Walking a nanobody across the surface of the ribonuclease VapC

The target, Ribonuclease VapC from Nevskiaceae, possibly one domain of it: MKYLLDSNIVVAAIKGRLPVAVRLSSMRPGDIAVPIIAKMEAEMALRADTRAQNRYGKLLREFFANVRVLDFGAAEAQHAITLGGYQRQGGGAPMDNYNLLVAATALAHQLVLVTDDTLAFADVPGLDVENWLRAAV
The starting nanobody, numbered sequentially along the chain: QVQLQESGGGLVQAGGSLRLSCAASGSTFSIIFAGWYRQAPGKQREFVAISIVDALYYAGSVKGRFTISRDNAKNTVYLQMNSLEPEDTAVYYCNVFIAANNYWGQGTQVTVSA

Predicted complex (target, then binder):
């Protein structure tokens, strides 16, 4: 595993954003994973939109059935506790709860986080972040 | 295991046409995106065309001459190549992304003579 995909990147891939599709064409089996938080967000968003459900629902379900989905357990929680403590002590901007859990998952597995919201993670120590939506084709 | 069957390559004179086909078998899952890349001798592999759910994209060098299409019922992607130029000479590779996995064809040679 090398890359952890945030929900906005998964959705971009399914909807066919070219820079993400070209980047995915270079991935080997097992290179990508998704945190369970991002799966939850993507599926909730899809179920709220009947047109998106009809158009992308099967593709998204098949994607999640075939990708490594990382659970949020004790190891991830310890990383979230440490990062939350760092932020309360003035060591960076506070994160919303979902982003904190996603960052903690990436740290626990030593993965590069792939997201379109790079600013939300800019202050996380030890976290490598990439934005595949901004990559050259 | 997914298998890709590429066909339609060969030798053609400049100004001619070829149609490449790539049929995916061995999976019951849907193709999310499919496309074509090419590699000329001594050059890096380059993007040619890609078909995604809502969009088609082309490299600038082939836009207006090449057309990508898909037959989802047959899990097959096509590249219609018109007005071929010697600079189009390369090995053409089919790429499909199925469910969460990326697959490549063996490549098919296209040679365009002056």
């Amino acid at each position: 595993m090398k890359y952890l995909l945030d929900s906005n990147i998964v959705v971009a891939a399914i909807k066919g954003r070219l820079p993400v599709a070209v980047r995915l064409s270079s991935m080997r089996p097992g290179d990508i994973a998704v945190p369970i938080i991002a799966k939850m967000e993507a599926e909730m968003a899809l179920r709220a939109d009947t047109r998106a459900q009809n158009r992308y629902g099967k593709l998204l379900r098949e994607f999640f059935a075939n990708v490594r989905v990382l659970d949020f357990g004790a190891a991830e929680a310890q990383h979230a506790i440490t990062l939350g403590g760092y932020q309360r002590q003035g060591g960076g901007a506070p994160m919303d709860n979902y982003n904190l859990l996603v960052a903690a998952t990436a740290l626990a597995h030593q993965l590069v986080l792939v997201t379109d919201d790079t600013l939300a993670f800019a202050d996380v120590p030890g976290l490598d972040v990439e934005n595949w939506l901004r990559a050259a084709v | 295991q997914v298998q890709l069957q590429e066909s339609g390559g060969g030798l053609v004179q400049a100004g001619g046409s070829l149609r490449l086909s790539c049929a995916a078998s061995g999976s019951t899952f849907s193709i999310i995106f499919a496309g074509w890349y090419r590699q000329a001798p001594g050059k890096q592999r380059e993007f040619v065309a890609i078909s995604i759910v809502d969009a088609l994209y082309y490299a600038g060098s082939v836009k207006g001459r090449f057309t990508i299409s898909r037959d989802n019922a047959k899990n097959t992607v096509y590249l219609q190549m018109n007005s071929l130029e010697p600079e189009d000479t390369a090995v053409y590779y089919c790429n499909v992304f199925i469910a969460a996995n990326n697959y490549w064809g063996q490549g098919t040679q296209v040679t365009v003579s002056a």

VapC proteins are the toxin halves of bacterial toxin-antitoxin pairs. Everything said here about structure and binding is a reasonable guess from structure prediction; nothing was measured.

The site on the target was built mostly from helices. One stretch, from A13 to S25, offered a greasy strip (I14, L18, A21, V22, L24) with K15 and G16 at its edge. A second, from R55 to V67, added L59 and F63 to the greasy surface, along with charged or polar residues: R55, K58, E62 and N66.

The starting nanobody met this surface with all three of its loops. In CDR1, F29 lay against the target's E62 and N66, S30 hydrogen-bonded to E62 through both its backbone and its side chain, I32 sat on I14 and L59, and F33 covered A21 and L24. In CDR2, I52 touched G16, V53 touched Y56, Y57 touched L18, and D54 formed a salt bridge with R55 and a hydrogen bond to Y56. In CDR3, F97 filled the space between L24 and F63, A99 and A100 nestled along E62, F63, N66 and V67, and N102 reached S25 and the backbone of M27. Framework residues Y37, F47 and W104 completed the contact around L18 and S25. This was the first incumbent, meaning the best design so far, against which each new one was judged.

The first design carried F97->L, in the middle of CDR3. The change was expected to hurt binding, and the incumbent stayed. F97 had been wedged between the target's L24 and F63; L97 kept only a slight touch on L24 and lost F63. The binder's I32 also lost its contact with L59. Leucine is greasy too, but it is smaller and has no aromatic ring, which probably left the pocket underfilled.

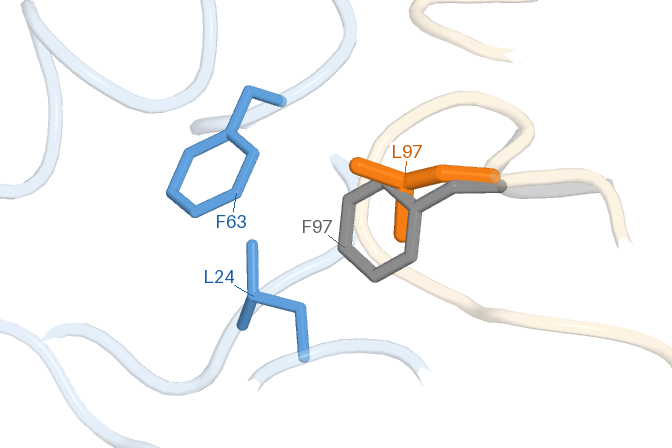
Close-up of F97->L near the target's L24 and F63, with the old side chain in gray, the new one in orange and the target's residues in blue. Here and below, any dashes link polar atoms that lie close in one sampled model; the text goes by what most predictions agree on, which may be fewer bonds.

The second design combined F33->I/V53->R/N101->G, touching all three loops. Its predicted effect was strongly negative, so the incumbent stayed. F33 had covered A21 and L24, V53 had rested on Y56, and N101 had only grazed N66. The model could not settle on a placement for the altered binder, so there were no new contacts to compare. An arginine at 53 would bring positive charge close to the target's own R55, a plausible liability, but with three changes made together none can be singled out.

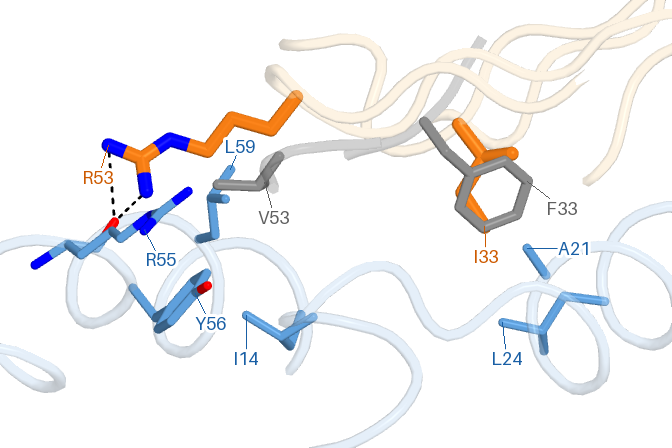
Close-up of F33->I and V53->R, with the target's I14, A21, L24, R55, Y56 and L59.

Next came S30->Y, in CDR1. This was expected to hurt binding badly, and the incumbent was kept. S30 had held E62 with two hydrogen bonds, one from its backbone and one from its side chain. Y30 lay on L59 instead and made neither. The disturbance spread: F29 lost both E62 and N66, and I32 lost L59, while V53 picked up L59. The likeliest reason is size, since a bulky ring does not fit where a small serine sat close to E62.

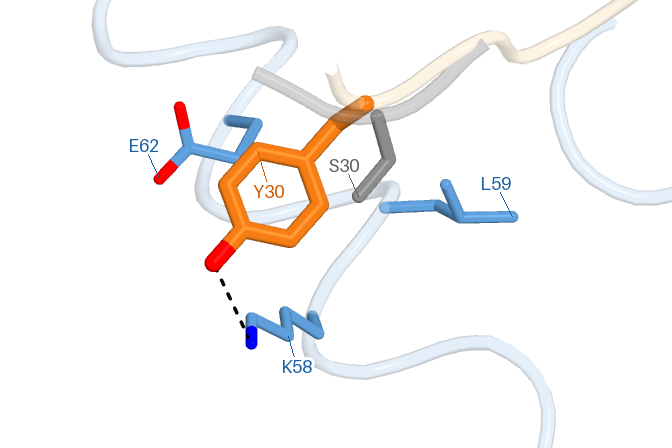
Close-up of S30->Y beside the target's K58, L59 and E62.

The following design carried I32->V/Y57->W/F97->L. Its predicted effect was negative, and the incumbent remained in place. V32 still touched I14 but no longer L59, as might be expected of a shorter side chain. W57 stayed on L18 and added a side-chain hydrogen bond to the backbone of G16. L97 again made only a faint contact with L24. Since F97->L was also predicted to hurt on its own, it may account for much of the loss here, though the shares of the other two changes cannot be separated.

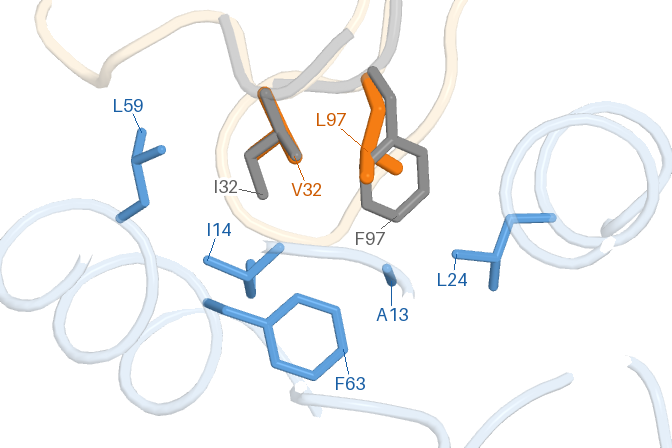
Close-up of I32->V and F97->L, with the target's A13, I14, L24, L59 and F63.

V53->Y was then tried alone, in CDR2. It was expected to hurt binding by a wide margin, so the incumbent did not change. On contacts alone this looks odd: V53 had touched only Y56, while Y53 touched both Y56 and L59. The visible cost was next door, where D54 no longer lay against R55. One reading is that the larger side chain crowded this part of the loop and that its extra contact did not repay the disruption.

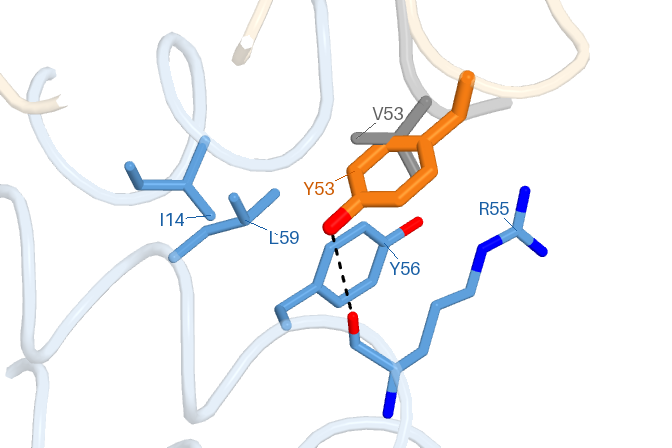
Close-up of V53->Y near the target's I14, R55, Y56 and L59.

The next design had F29->L, at the edge of CDR1. Here the predicted effect was about neutral, and the incumbent was retained. F29 had lain across E62 and N66; L29 kept E62 and let go of N66, and I32 lost its contact with L59. The smaller side chain gave up some reach, yet the model saw little net cost, which suggests that an aromatic ring was not essential at this edge.

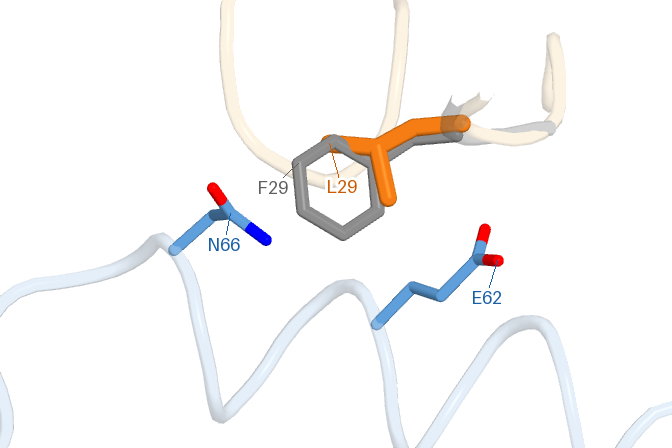
Close-up of F29->L beside the target's E62 and N66.

A100->S followed, in CDR3. The change was expected to hurt, and the incumbent stayed. S100 kept every contact A100 had made, with F63, N66 and V67, and its side chain even gained a hydrogen bond to the backbone of N66. An added bond did not mean a better prediction. Perhaps the polar hydroxyl was poorly suited to a spot lined partly by greasy F63 and V67.

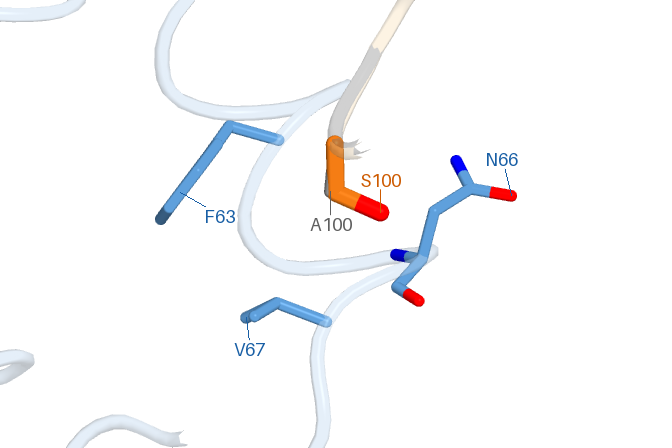
Close-up of A100->S with the target's F63, N66 and V67.

Another design joined I32->F/Y57->M/F97->H. Its predicted effect was strongly negative, and the incumbent was unchanged. The three original residues had covered I14 and L59, L18, and L24 and F63 respectively. The model found no dependable placement for the new binder, so no replacement contacts can be described. Histidine is more polar than phenylalanine and a doubtful filler between L24 and F63, but the blame cannot be divided among the three.

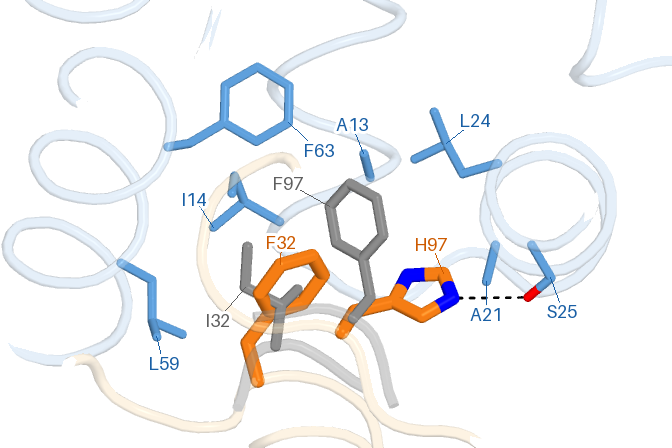
Close-up of I32->F and F97->H, with the target's A13, I14, A21, L24, S25, L59 and F63.

F29->P/I32->F/D54->E came next, with two changes in CDR1 and one in CDR2. Together they were expected to hurt binding greatly, and the incumbent held. P29 made only a faint contact with E62 and none with N66. F32 kept I14 and L59 and added F63. E54 preserved the salt bridge with R55 but lost the hydrogen bond to Y56. Aspartate and glutamate carry the same charge but differ in length, which may explain the lost bond; how much each change weighed is unknown.

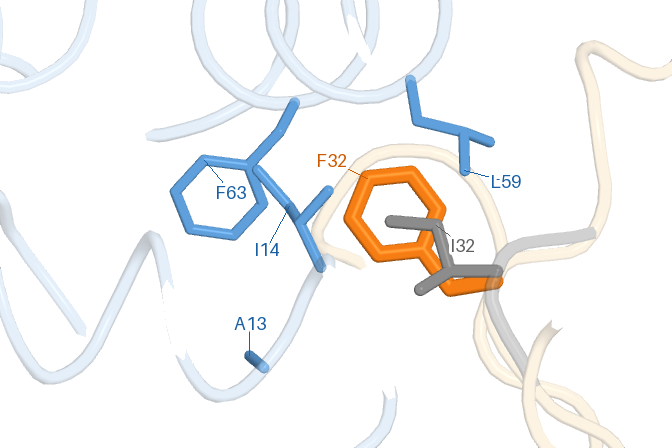
Close-up of I32->F near the target's A13, I14, L59 and F63.

The next design carried F33->M/I52->T/N102->Y, one change in each loop. Its predicted effect was positive, and it became the new incumbent. M33 still touched A21 but lost L24. T52 stayed against G16. Y102 gave up N102's hydrogen bond to the backbone of M27, but kept S25 and added L24. Nearby, V53 gained contacts with K15 and L59 and a hydrogen bond from its own backbone to R55, while D54 lost its packing against R55. The benefit may lie in the better-seated CDR2, but it belongs to the three changes jointly.

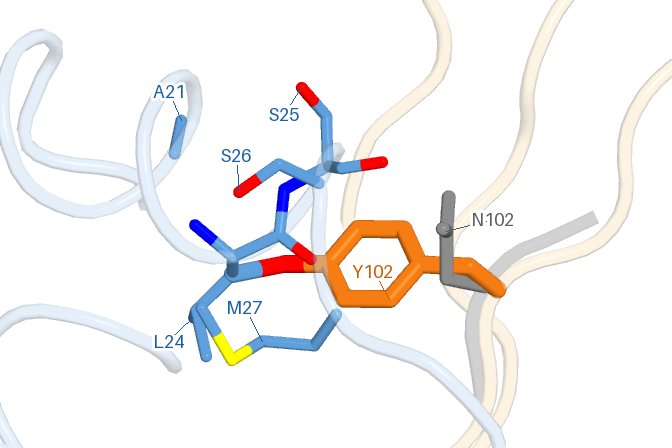
Close-up of N102->Y with the target's A21, L24, S25, S26 and M27.

On this new incumbent, I50->Q/D54->G/Y57->D was tried, all in CDR2. The combination was expected to hurt binding severely, and the incumbent stayed. I50 had only brushed L18, A21 and V22, Y57 had covered L18, and D54 had supplied the salt bridge with R55 and a hydrogen bond to Y56. The model gave no reliable placement for the variant. Glycine has no side chain with which to answer R55's charge, a reasonable suspect, though the other two changes also put polar groups near greasy residues.

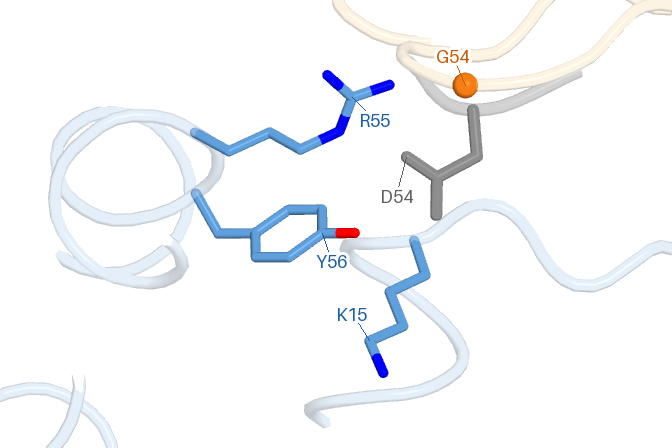
Close-up of D54->G, laid onto the earlier design's pose, with the target's K15, R55 and Y56.

F29->L was then repeated in the new setting. This time it was expected to help, and it became the incumbent. As before, L29 kept E62 and lost N66. Framework residue W104 also lost its hydrogen bond to the backbone of S25. The contacts therefore do not explain the gain. What the pair of results does show is that a change can be neutral in one background and favorable in another.

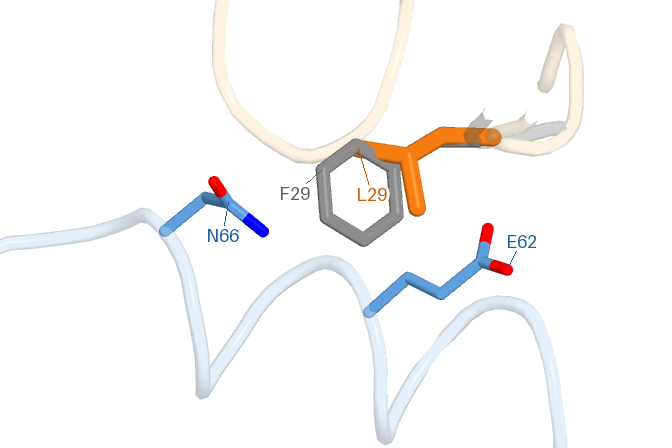
Close-up of F29->L in the new background, with the target's E62 and N66.

F97->L was also tested again. The predicted effect was strongly negative, so the incumbent was kept. F97 had still been filling the space between L24 and F63, and L97 held no steady contact with the target at all. V53 also lost its contact with K15. As in the earlier background, leucine seems too small to replace the ring.

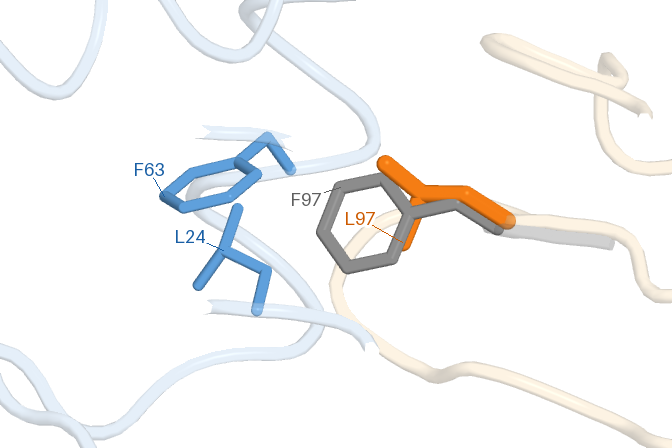
Close-up of F97->L in the new background, with the target's L24 and F63.

The next design tried A100->F. It was expected to hurt binding greatly, and the incumbent stayed. A100 had fitted against F63, N66 and V67, but with F100 the model could not place the binder with any assurance. A large ring probably cannot fit where a single methyl group lay so close to the target.

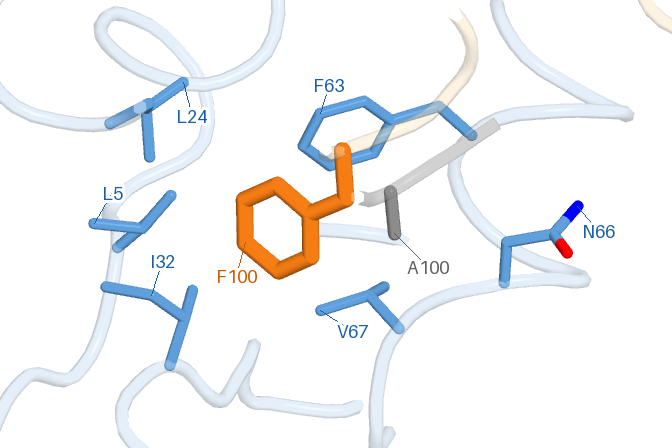
Close-up of A100->F near the target's L5, L24, I32, F63, N66 and V67.

Y57->F/A99->D/Y102->R came after that. Its predicted effect was strongly negative, and the incumbent did not move. Y57 had covered L18, A99 had rested on E62 and N66, and Y102 had touched L24 and S25 while its side chain hydrogen-bonded to the backbone of A21. No trustworthy placement emerged for the variant. D99 would set a negative charge near the target's E62, where repulsion is plausible, but the three changes cannot be told apart.

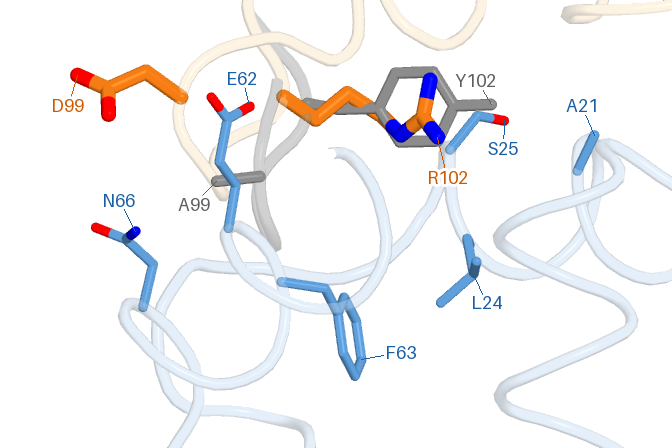
Close-up of A99->D and Y102->R, laid onto the earlier design's pose, with the target's A21, L24, S25, E62, F63 and N66.

Then came Y102->S, alone at the end of CDR3. It was expected to help, and it became the new incumbent. S102 gave up L24 and the bond to A21's backbone, but it stayed on S25 and hydrogen-bonded to that residue's backbone. Around it, M33 regained L24, N95 reached S25, and W104 recovered its bond to the backbone of S25. A smaller side chain may have let its neighbors sit closer.

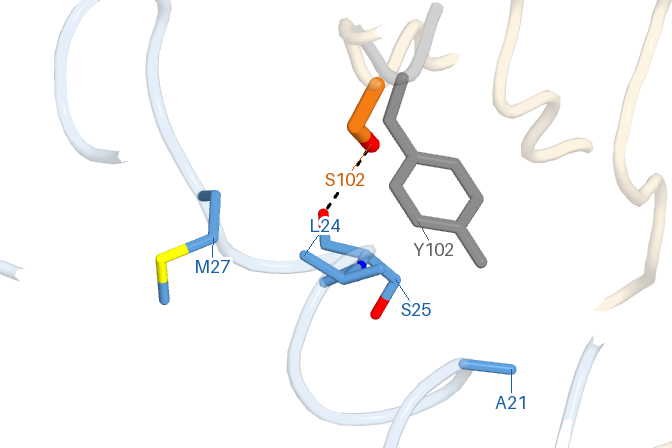
Close-up of Y102->S with the target's A21, L24, S25 and M27.

The following design combined L29->F/M33->F/T52->S. Its predicted effect was about neutral, and the incumbent was retained. F29 recovered N66, F33 added G16 to A21 and L24, and S52 kept G16 while its side chain bonded to the backbone of K15. Elsewhere S30 gained a hydrogen bond to K58, I32 reached F63, and V53 touched R55. Why so many added contacts brought no predicted gain is not clear from the contacts themselves.

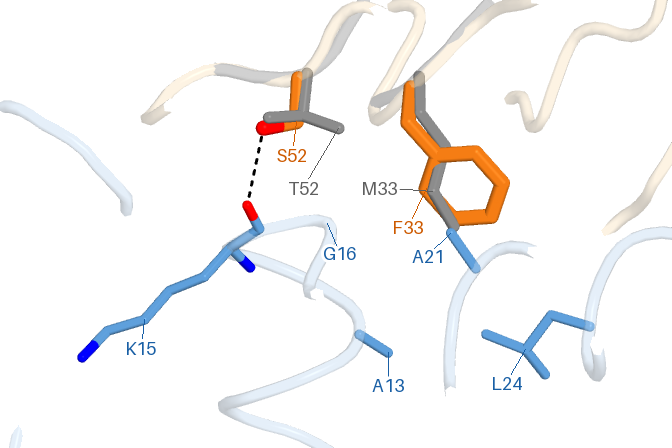
Close-up of M33->F and T52->S near the target's A13, K15, G16, A21 and L24.

Finally, S30->N was tried in CDR1. The model expected little difference, and the incumbent stayed. N30 kept both hydrogen bonds to E62 and also lay against K58, L59 and E62, while T52 gained a side-chain bond to the backbone of K15. Asparagine, far smaller than tyrosine, was evidently tolerated here, but its extra contacts earned nothing.

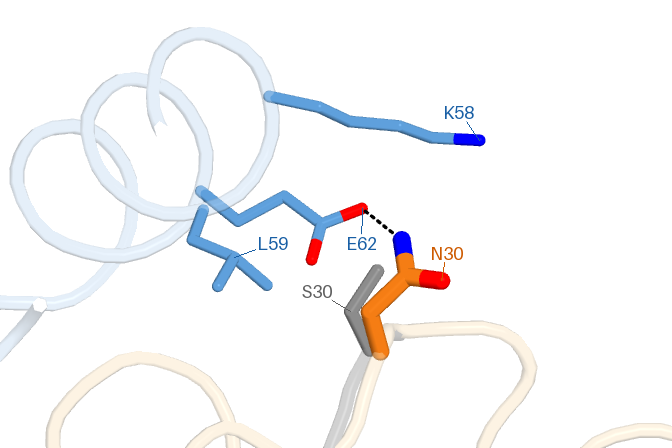
Close-up of S30->N beside the target's K58, L59 and E62.

The best design was therefore the one that arrived with Y102->S. It differed from the start by F29->L, F33->M, I52->T and N102->S, and was predicted to bind far better than the starting nanobody: QVQLQESGGGLVQAGGSLRLSCAASGSTLSIIMAGWYRQAPGKQREFVAISTVDALYYAGSVKGRFTISRDNAKNTVYLQMNSLEPEDTAVYYCNVFIAANSYWGQGTQVTVSA

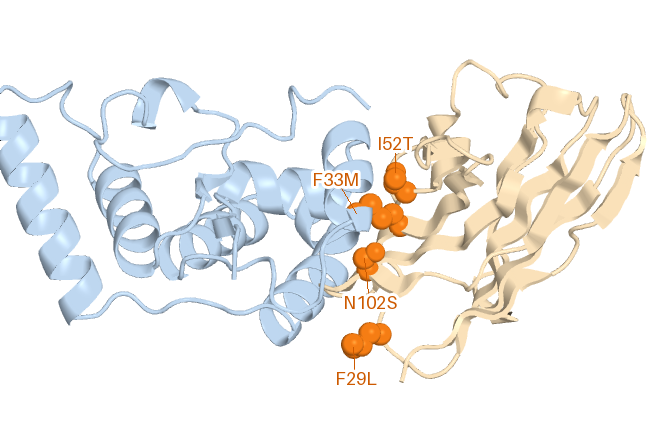
The whole final complex, with the target in pale blue, the binder in pale orange, and the side chains that differ from the start as orange spheres.

What the predictions favor for this target is a greasy core with small, well-placed polar contacts around it. The clearest requirement is a phenylalanine at 97 between the target's L24 and F63, since leucine was expected to hurt in both backgrounds. Position 100 favors alanine: serine and phenylalanine were each predicted to be worse. Position 30 needs a small polar residue that keeps its bonds to E62; serine and asparagine served about equally, while tyrosine did not. At 53, valine is favored over the bulkier tyrosine, and arginine beside R55 looks risky though it was never tested alone. Position 102 favors a small serine bonded to the backbone of S25. Position 29 accepts leucine, with a benefit that depended on background.

Other lessons are more tentative, because the changes came in groups. Keeping aspartate at 54 to pair with R55, a greasy isoleucine at 32 over I14 and L59, tyrosine at 57 over L18, and an uncharged alanine at 99 near E62 is prudent. Methionine at 33 and threonine at 52 belonged to a favorable combination, but neither was isolated. Above all, it is wise to avoid bulk where the fit is tight, and not to assume that one more contact means a better binder.